Substitutions in a minibinder against a DUF35 domain-containing protein

A tryptophan set in a helix marks the site on this target, a DUF35 domain-containing protein from Alphaproteobacteria. The starting design, an 89-residue minibinder, reaches it from its first strand, pairs its fourth strand with the target's N-terminal strand, and rests its second helix against target loops.

Target sequence: MKISKKIELNYNISFGKMSKWLTGLTEGFALALKCSLCEKVSFPPQKICTCGSYKNSWIKLSGVAEIVTITSGLDGNYGLVKFEGASTLTVVKLNNFKGTETFGKILKSSSQNPSIIITPTEVK

Starting binder: GRSISRLELINLFIEDGILTLIFRDRNGNIFTFEFPLSEERRRASAIVTVESDNAEEDFEIMEEALRRAMESGTPTIDELADLLARAAQ

The two are predicted to dock like this:
């Protein structure tokens, strides 16, 4: 079952550490956070690890991802993927996928619409 | 049951001035938060979407979590994501 509602709030959101991460996406970088305690790597980054630790450091992933599942959305195709070096699965926008590809590599997003986009690659 | 495990952030993006956070729990339930970002800083309508077997109950839990997260002032995107991921516990 799906519920979607508008909630009126007074809020301000600042970019914080995500400014670096979002800028990295527009430059084609896959920046992730590695937990110093349990070494789990989150992409998108999560400041507090599932183990509870706040101690982490930025690392740069290769930007290569293995396709787990491809699905169609209203504004294009999306994939559930596993980025090389990440401990988590990630939902990404697919660029120029025909549906038979098993790998992709991070592609620069626009500075106006920073997002995780991958394009096919021949990594083996 | 009425159990929401800690959420995992699986996507984050900004498109056309809207910040979107997408979370998944261990049961595969999906929680989506869309925040229009306005420089005017007036009132805004966040969109909360819950896809689960207990969507009404889960939505109420996530609405309360969102209101509490915003009471702490002006969160950063990373702080907001952490607060929402944990508030369902």
């Amino acid at each position: 079952m799906k519920i979607s509602k508008k909630i009126e709030l007074n809020y301000n959101i600042s970019f914080g550490k995500m400014s670096k991460w979002l800028t990295g996406l527009t430059e084609g970088f896959a920046l992730a956070l590695k937990c110093s305690l349990c070494e789990k790597v989150s992409f998108p980054p999560q400041k507090i690890c599932t183990c509870g630790s706040y101690k982490n450091s930025w690392i740069k992933l290769s930007g290569v991802a293995e396709i787990v599942t491809i699905t169609s959305g209203l504004d294009g195709n999306y994939g559930l993927v596993k980025f090389e070096g990440a401990s988590t699965l990630t939902v990404v926008k697919l660029n120029n996928f025909k549906g038979t590809e098993t790998f992709g590599k991070i592609l620069k997003s626009s500075s106006q619409n920073p997002s995780i986009i991958i394009t096919p690659t021949e990594v083996k | 049951g009425r159990s929401i495990s800690r959420l995992e952030l699986i996507n984050l993006f900004i498109e056309d001035g809207i910040l979107t956070l997408i979370f998944r729990d261990r049961n595969g339930n999906i929680f989506t938060f869309e925040f229009p970002l306005s420089e005017e800083r007036r009132r805004a309508s966040a969109i909360v979407t819950v896809e689960s077997d207990n969507a009404e109950e889960d939505f109420e839990i996530m609405e309360e979590a969102l209101r509490r997260a915003m009471e702490s002032g002006t969160p950063t995107i990373d702080e907001l994501a952490d607060l929402l991921a944990r508030a369902a516990q």

All structures are computed, and each change's effect is inferred from those models rather than measured. Substitutions are always in the binder, and each trial is made on and compared with the reference, the best design so far.

1. Could you kindly tell me whether L9→I + A85→F improves affinity? Prediction: No, affinity is steady. In the first strand, isoleucine keeps leucine's contacts with target P44 and Q46, including the backbone hydrogen bond to Q46. The phenylalanine in the second helix finds no lasting partner on the target. The starting design remains the reference.

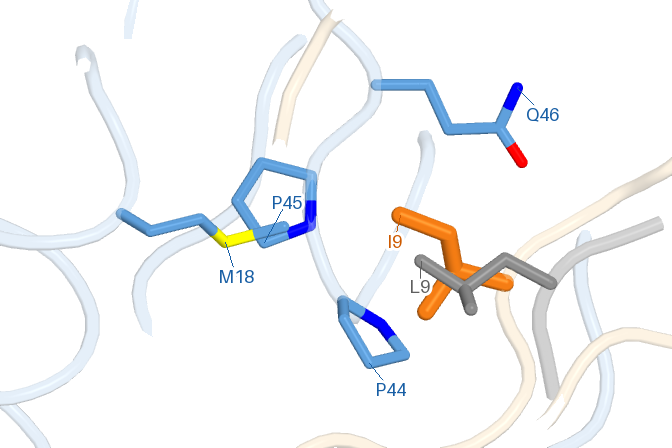
L9→I beside target M18, P44, P45 and Q46, with the old side chain gray, the new one orange and target residues blue. Throughout, dashed lines are the polar contacts of just the one model drawn; the text follows the consensus of the predictions, so the two can differ.

2. I'm worried I10→Y + L12→I might wreck binding. Should I be? Prediction: Yes, binding is expected to worsen greatly. Both positions lie in the first strand. Tyrosine retains target V91 and also reaches target L80 and L89, while isoleucine stays against target M18 and W21 but loses L22. The ring may be too bulky, or isoleucine's earlier branching may fit the hydrophobic patch poorly. The pair is dropped.

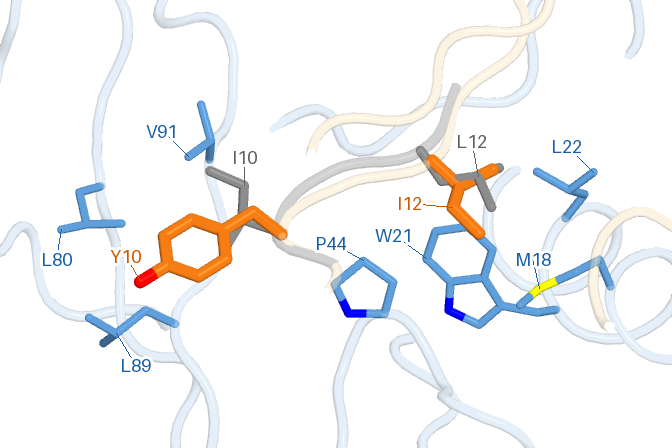
I10→Y + L12→I among target M18, W21, L22, L80, L89 and V91.

3. Is F35→W + T49→Y an upgrade? Prediction: No, a large downgrade. Tryptophan in the third strand meets target Y11 and I13, as phenylalanine does. In the fourth strand, tyrosine gives up threonine's hydrogen bond to target S4 and its contact with target K2. Those losses or crowding by either larger side chain could be responsible.

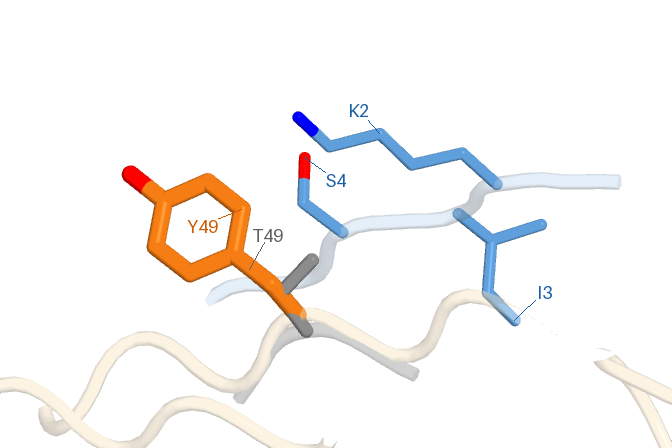
T49→Y beside target K2, I3 and S4.

4. How would you characterise the effect of I14→F + L80→H? Prediction: Strongly unfavourable, as binding suffers badly. Phenylalanine in the first strand keeps target F15 and P114 but loses L22. Histidine in the second helix still touches target I13, though its polar ring is plausibly a poor replacement for leucine against that nonpolar side chain. The trial cannot separate the two effects.

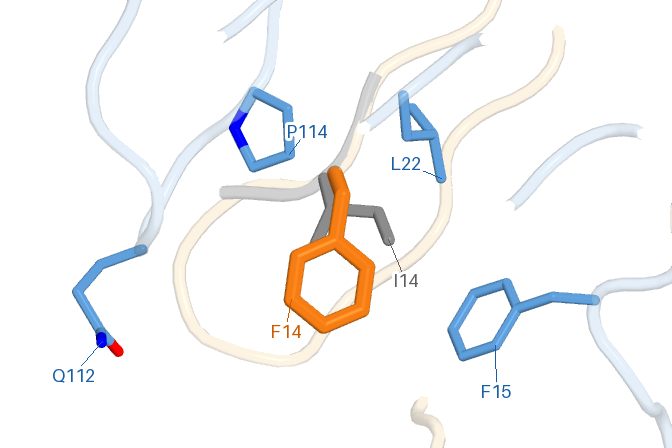
I14→F with target F15, L22, Q112 and P114.

5. Would you tell me whether A44→K + F59→I improves affinity? Prediction: Yes, affinity improves. Lysine preserves the fourth strand's backbone pairing with target L9 and adds hydrogen bonds to target N12 and the Y11 backbone, which alanine's methyl group cannot make. Nearby, binder R42 now pairs with target Y11. In the first helix, isoleucine lies against target I3, S4 and K5, leaving I7. Extended pairing may explain the gain, though either substitution could contribute. This design becomes the reference.

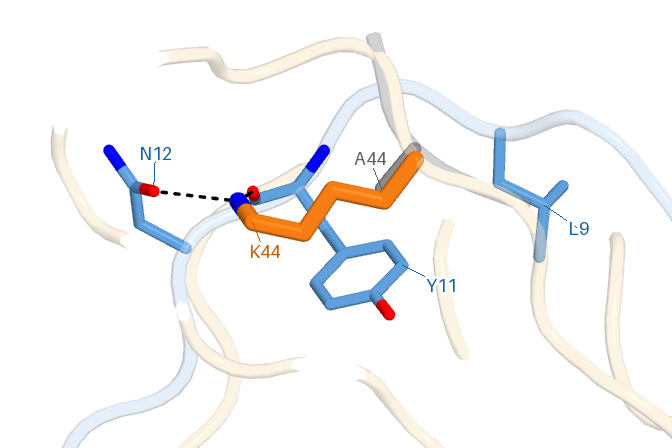
A44→K beside target L9, Y11 and N12.

6. Should I worry that R6→Y + V48→I might ruin binding? Prediction: No, it should enhance it. The loop tyrosine keeps arginine's contacts with target T50 and the target I48 backbone, and adds packing against target Q46 and C49 and a hydrogen bond to Q46. A ring bearing a hydroxyl seems suited to this partly polar loop. The binder's new isoleucine, like valine, pairs with target K5 and touches I7. Neither is tested alone, and both enter the reference.

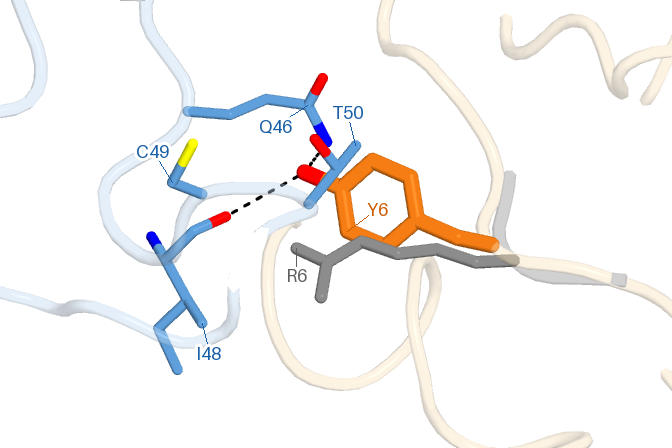
R6→Y with target Q46, I48, C49 and T50.

7. Is R41→N + D78→E an upgrade? Prediction: No, more of a sidegrade, so the reference stands. Binder loop position 41 hardly engages the target in either form. In the second helix, glutamate keeps the hydrogen bond to the target K17 backbone but loses target M18 and the salt bridge to target K47, at no evident net cost.

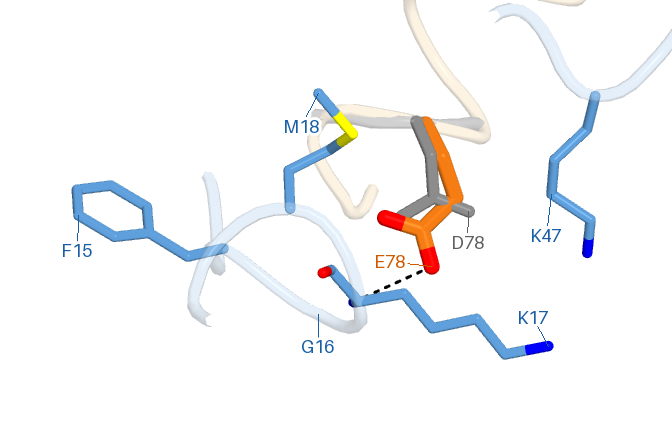
D78→E near target K17, M18 and K47.

8. What is the effect of D16→N + E51→D on binding? Prediction: Neutral, with binding essentially unaltered. Binder loop residue 16 bonds to target N113 through its backbone, which probably makes its charge dispensable. In the fourth strand, aspartate settles against target K2, which glutamate only grazes, without apparent benefit.

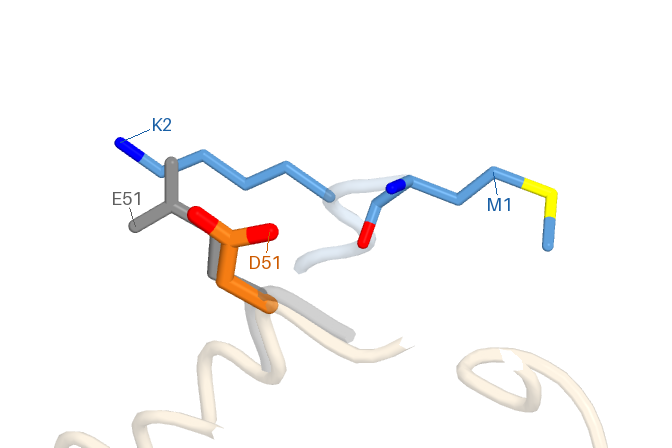
E51→D beside target M1 and K2.

9. May I ask whether N11→S + T49→I improves affinity? Prediction: No, affinity drops. Serine in the first strand keeps asparagine's hydrogen bond to the target V91 backbone. Isoleucine, lacking a hydroxyl, loses the bond to target S4, and the salt bridge from binder R43 to target E8 also disappears. This trial alone cannot assign the cost.

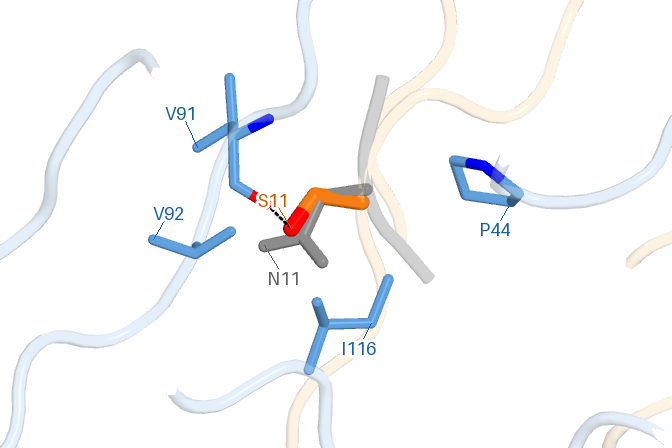
N11→S near target P44, V91, V92 and I116.

10. I fear I10→L + A46→V might spoil binding. Should I? Prediction: Yes, binding is predicted to worsen. Leucine maintains the first strand's contacts with target V91. Valine keeps the fourth strand paired with target I7 and newly touches target L9 and Y11, yet binder L19 and M70 both lose target I13. The altered shapes may disturb neighbouring packing.

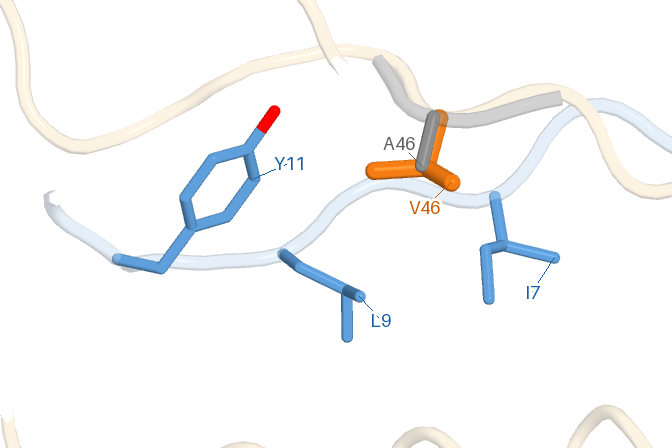
A46→V among target I7, L9 and Y11.

11. Does I47→E + T74→E count as an upgrade? Prediction: No, it is a sidegrade. In the fourth strand, isoleucine only brushes target S4 and K5, whereas glutamate leans on target K6 without forming a salt bridge. Binder loop residue 74 stays at the fringe of target N12. Both side chains appear peripheral.

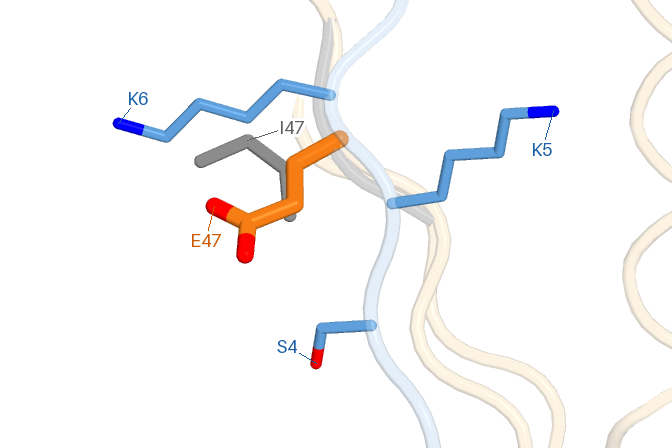
I47→E beside target S4, K5 and K6.

12. How does F35→L + I77→N affect binding? Prediction: Unfavourably, as binding suffers. In the second helix, isoleucine nestles against target F15 and M18 and shares a backbone hydrogen bond with S14. Polar asparagine loses these and makes only glancing contacts. Leucine in the third strand keeps target I13 but loses Y11. Either loss of hydrophobic packing could explain the decline.

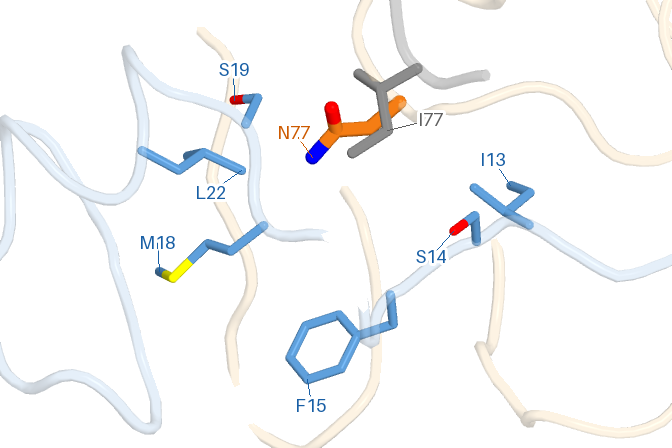
I77→N with target I13, S14, F15, M18, S19 and L22.

13. Could you please say whether I47→V + R67→T improves affinity? Prediction: No, affinity holds steady. Before and after, these positions in the fourth strand and first helix merely skim the target's N-terminal strand. The salt bridge from binder R43 to target E8 vanishes here too, suggesting it is not essential.

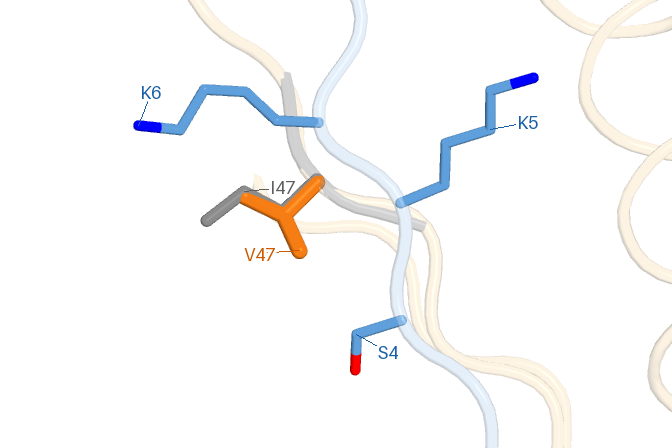
I47→V alongside target S4, K5 and K6.

14. Should I be worried that T49→I + E63→D might wreck binding? Prediction: No, it seems to leave binding alone. Aspartate in the first helix preserves glutamate's salt bridge to target K5, which binder E60 now joins. Isoleucine again forfeits the hydrogen bond to target S4. That points to N11→S as the likelier liability in trial 9, unless the added salt bridge compensates here.

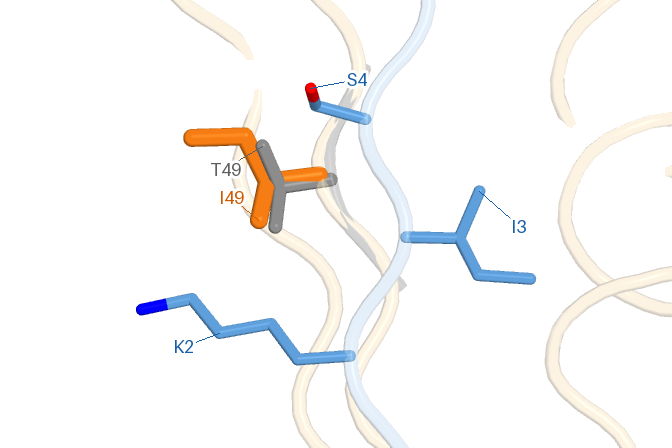
T49→I next to target K2, I3 and S4.

15. Would S38→Q + R86→D be an upgrade? Prediction: No, more of a sidegrade. Binder loop residue 38 scarcely reaches target N12 either way. In the second helix, the shorter aspartate loses arginine's contact with target I48, which apparently contributes little.

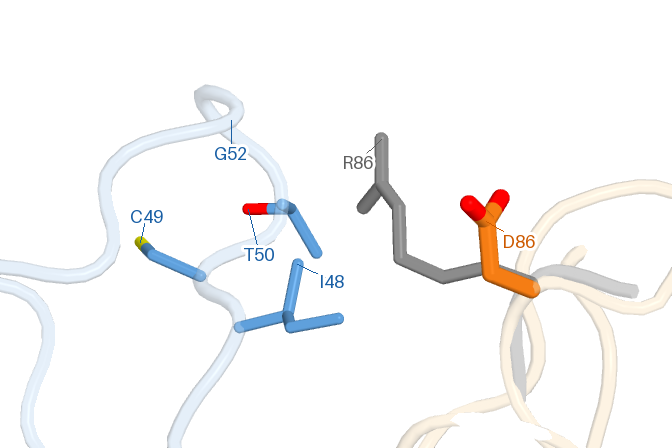
R86→D near target I48, C49, T50 and G52.

16. How would you describe the effect of F13→Y + I47→V? Prediction: Neutral, with binding about the same. Tyrosine in the first strand rests on target S115 as phenylalanine does, its hydroxyl gaining no bond to the target. Valine again makes only faint contact with target S4, K5 and K6.

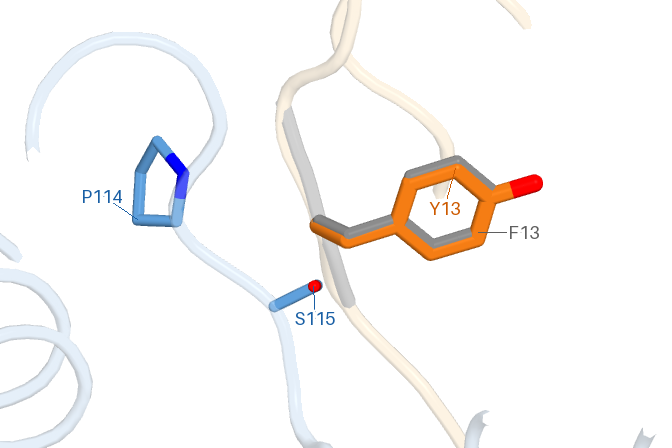
F13→Y beside target P114 and S115.

17. Would you be so kind as to say whether F13→S + S45→L improves affinity? Prediction: No, affinity is steady. Even small serine touches target S115, so the ring seems unnecessary. In the fourth strand, leucine trades contact with target K6 for target E8, and neither charged residue is a natural partner for it.

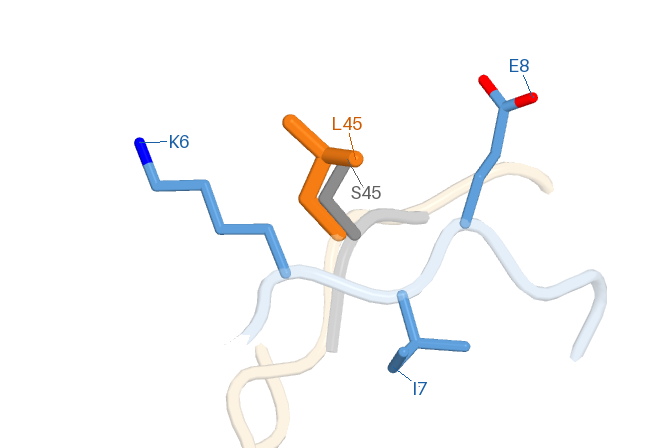
S45→L with target K6, I7 and E8.

The best design overall is the reference from trial 6. It carries R6→Y + A44→K + V48→I + F59→I, has a confidently modelled interface, and is predicted to bind far better than the start.

Final binder: GRSISYLELINLFIEDGILTLIFRDRNGNIFTFEFPLSEERRRKSAIITVESDNAEEDIEIMEEALRRAMESGTPTIDELADLLARAAQ

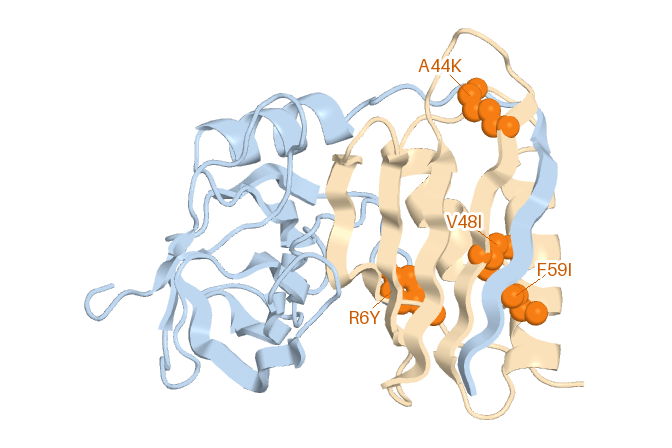
The final complex, with the target pale blue, the binder pale orange and side chains that differ from the start as orange spheres.

What does this target want from a binder? The predictions favour backbone pairing along its N-terminal strand, supported by snug hydrophobic packing. They favour a hydrogen-bonding aromatic at binder position 6 and a long hydrogen-bond donor at 44. Binder Y6 arrives with I48 and K44 with I59, so each pair shares its credit. They also favour keeping the binder's aliphatic I10, L12, I14, I77 and L80, aromatic F35, small A46 and polar N11, although all this evidence comes from paired substitutions.

The models argue against larger rings at binder positions 10, 14, 35 and 49, reshaped aliphatic side chains at 10 and 12, and polar replacements facing target I13, F15 and M18. Binder positions 13, 47, 74 and 86 appear tolerant. Extra contacts alone are a poor guide, since Y10 and V46 each touch more of the target in designs predicted to bind less well.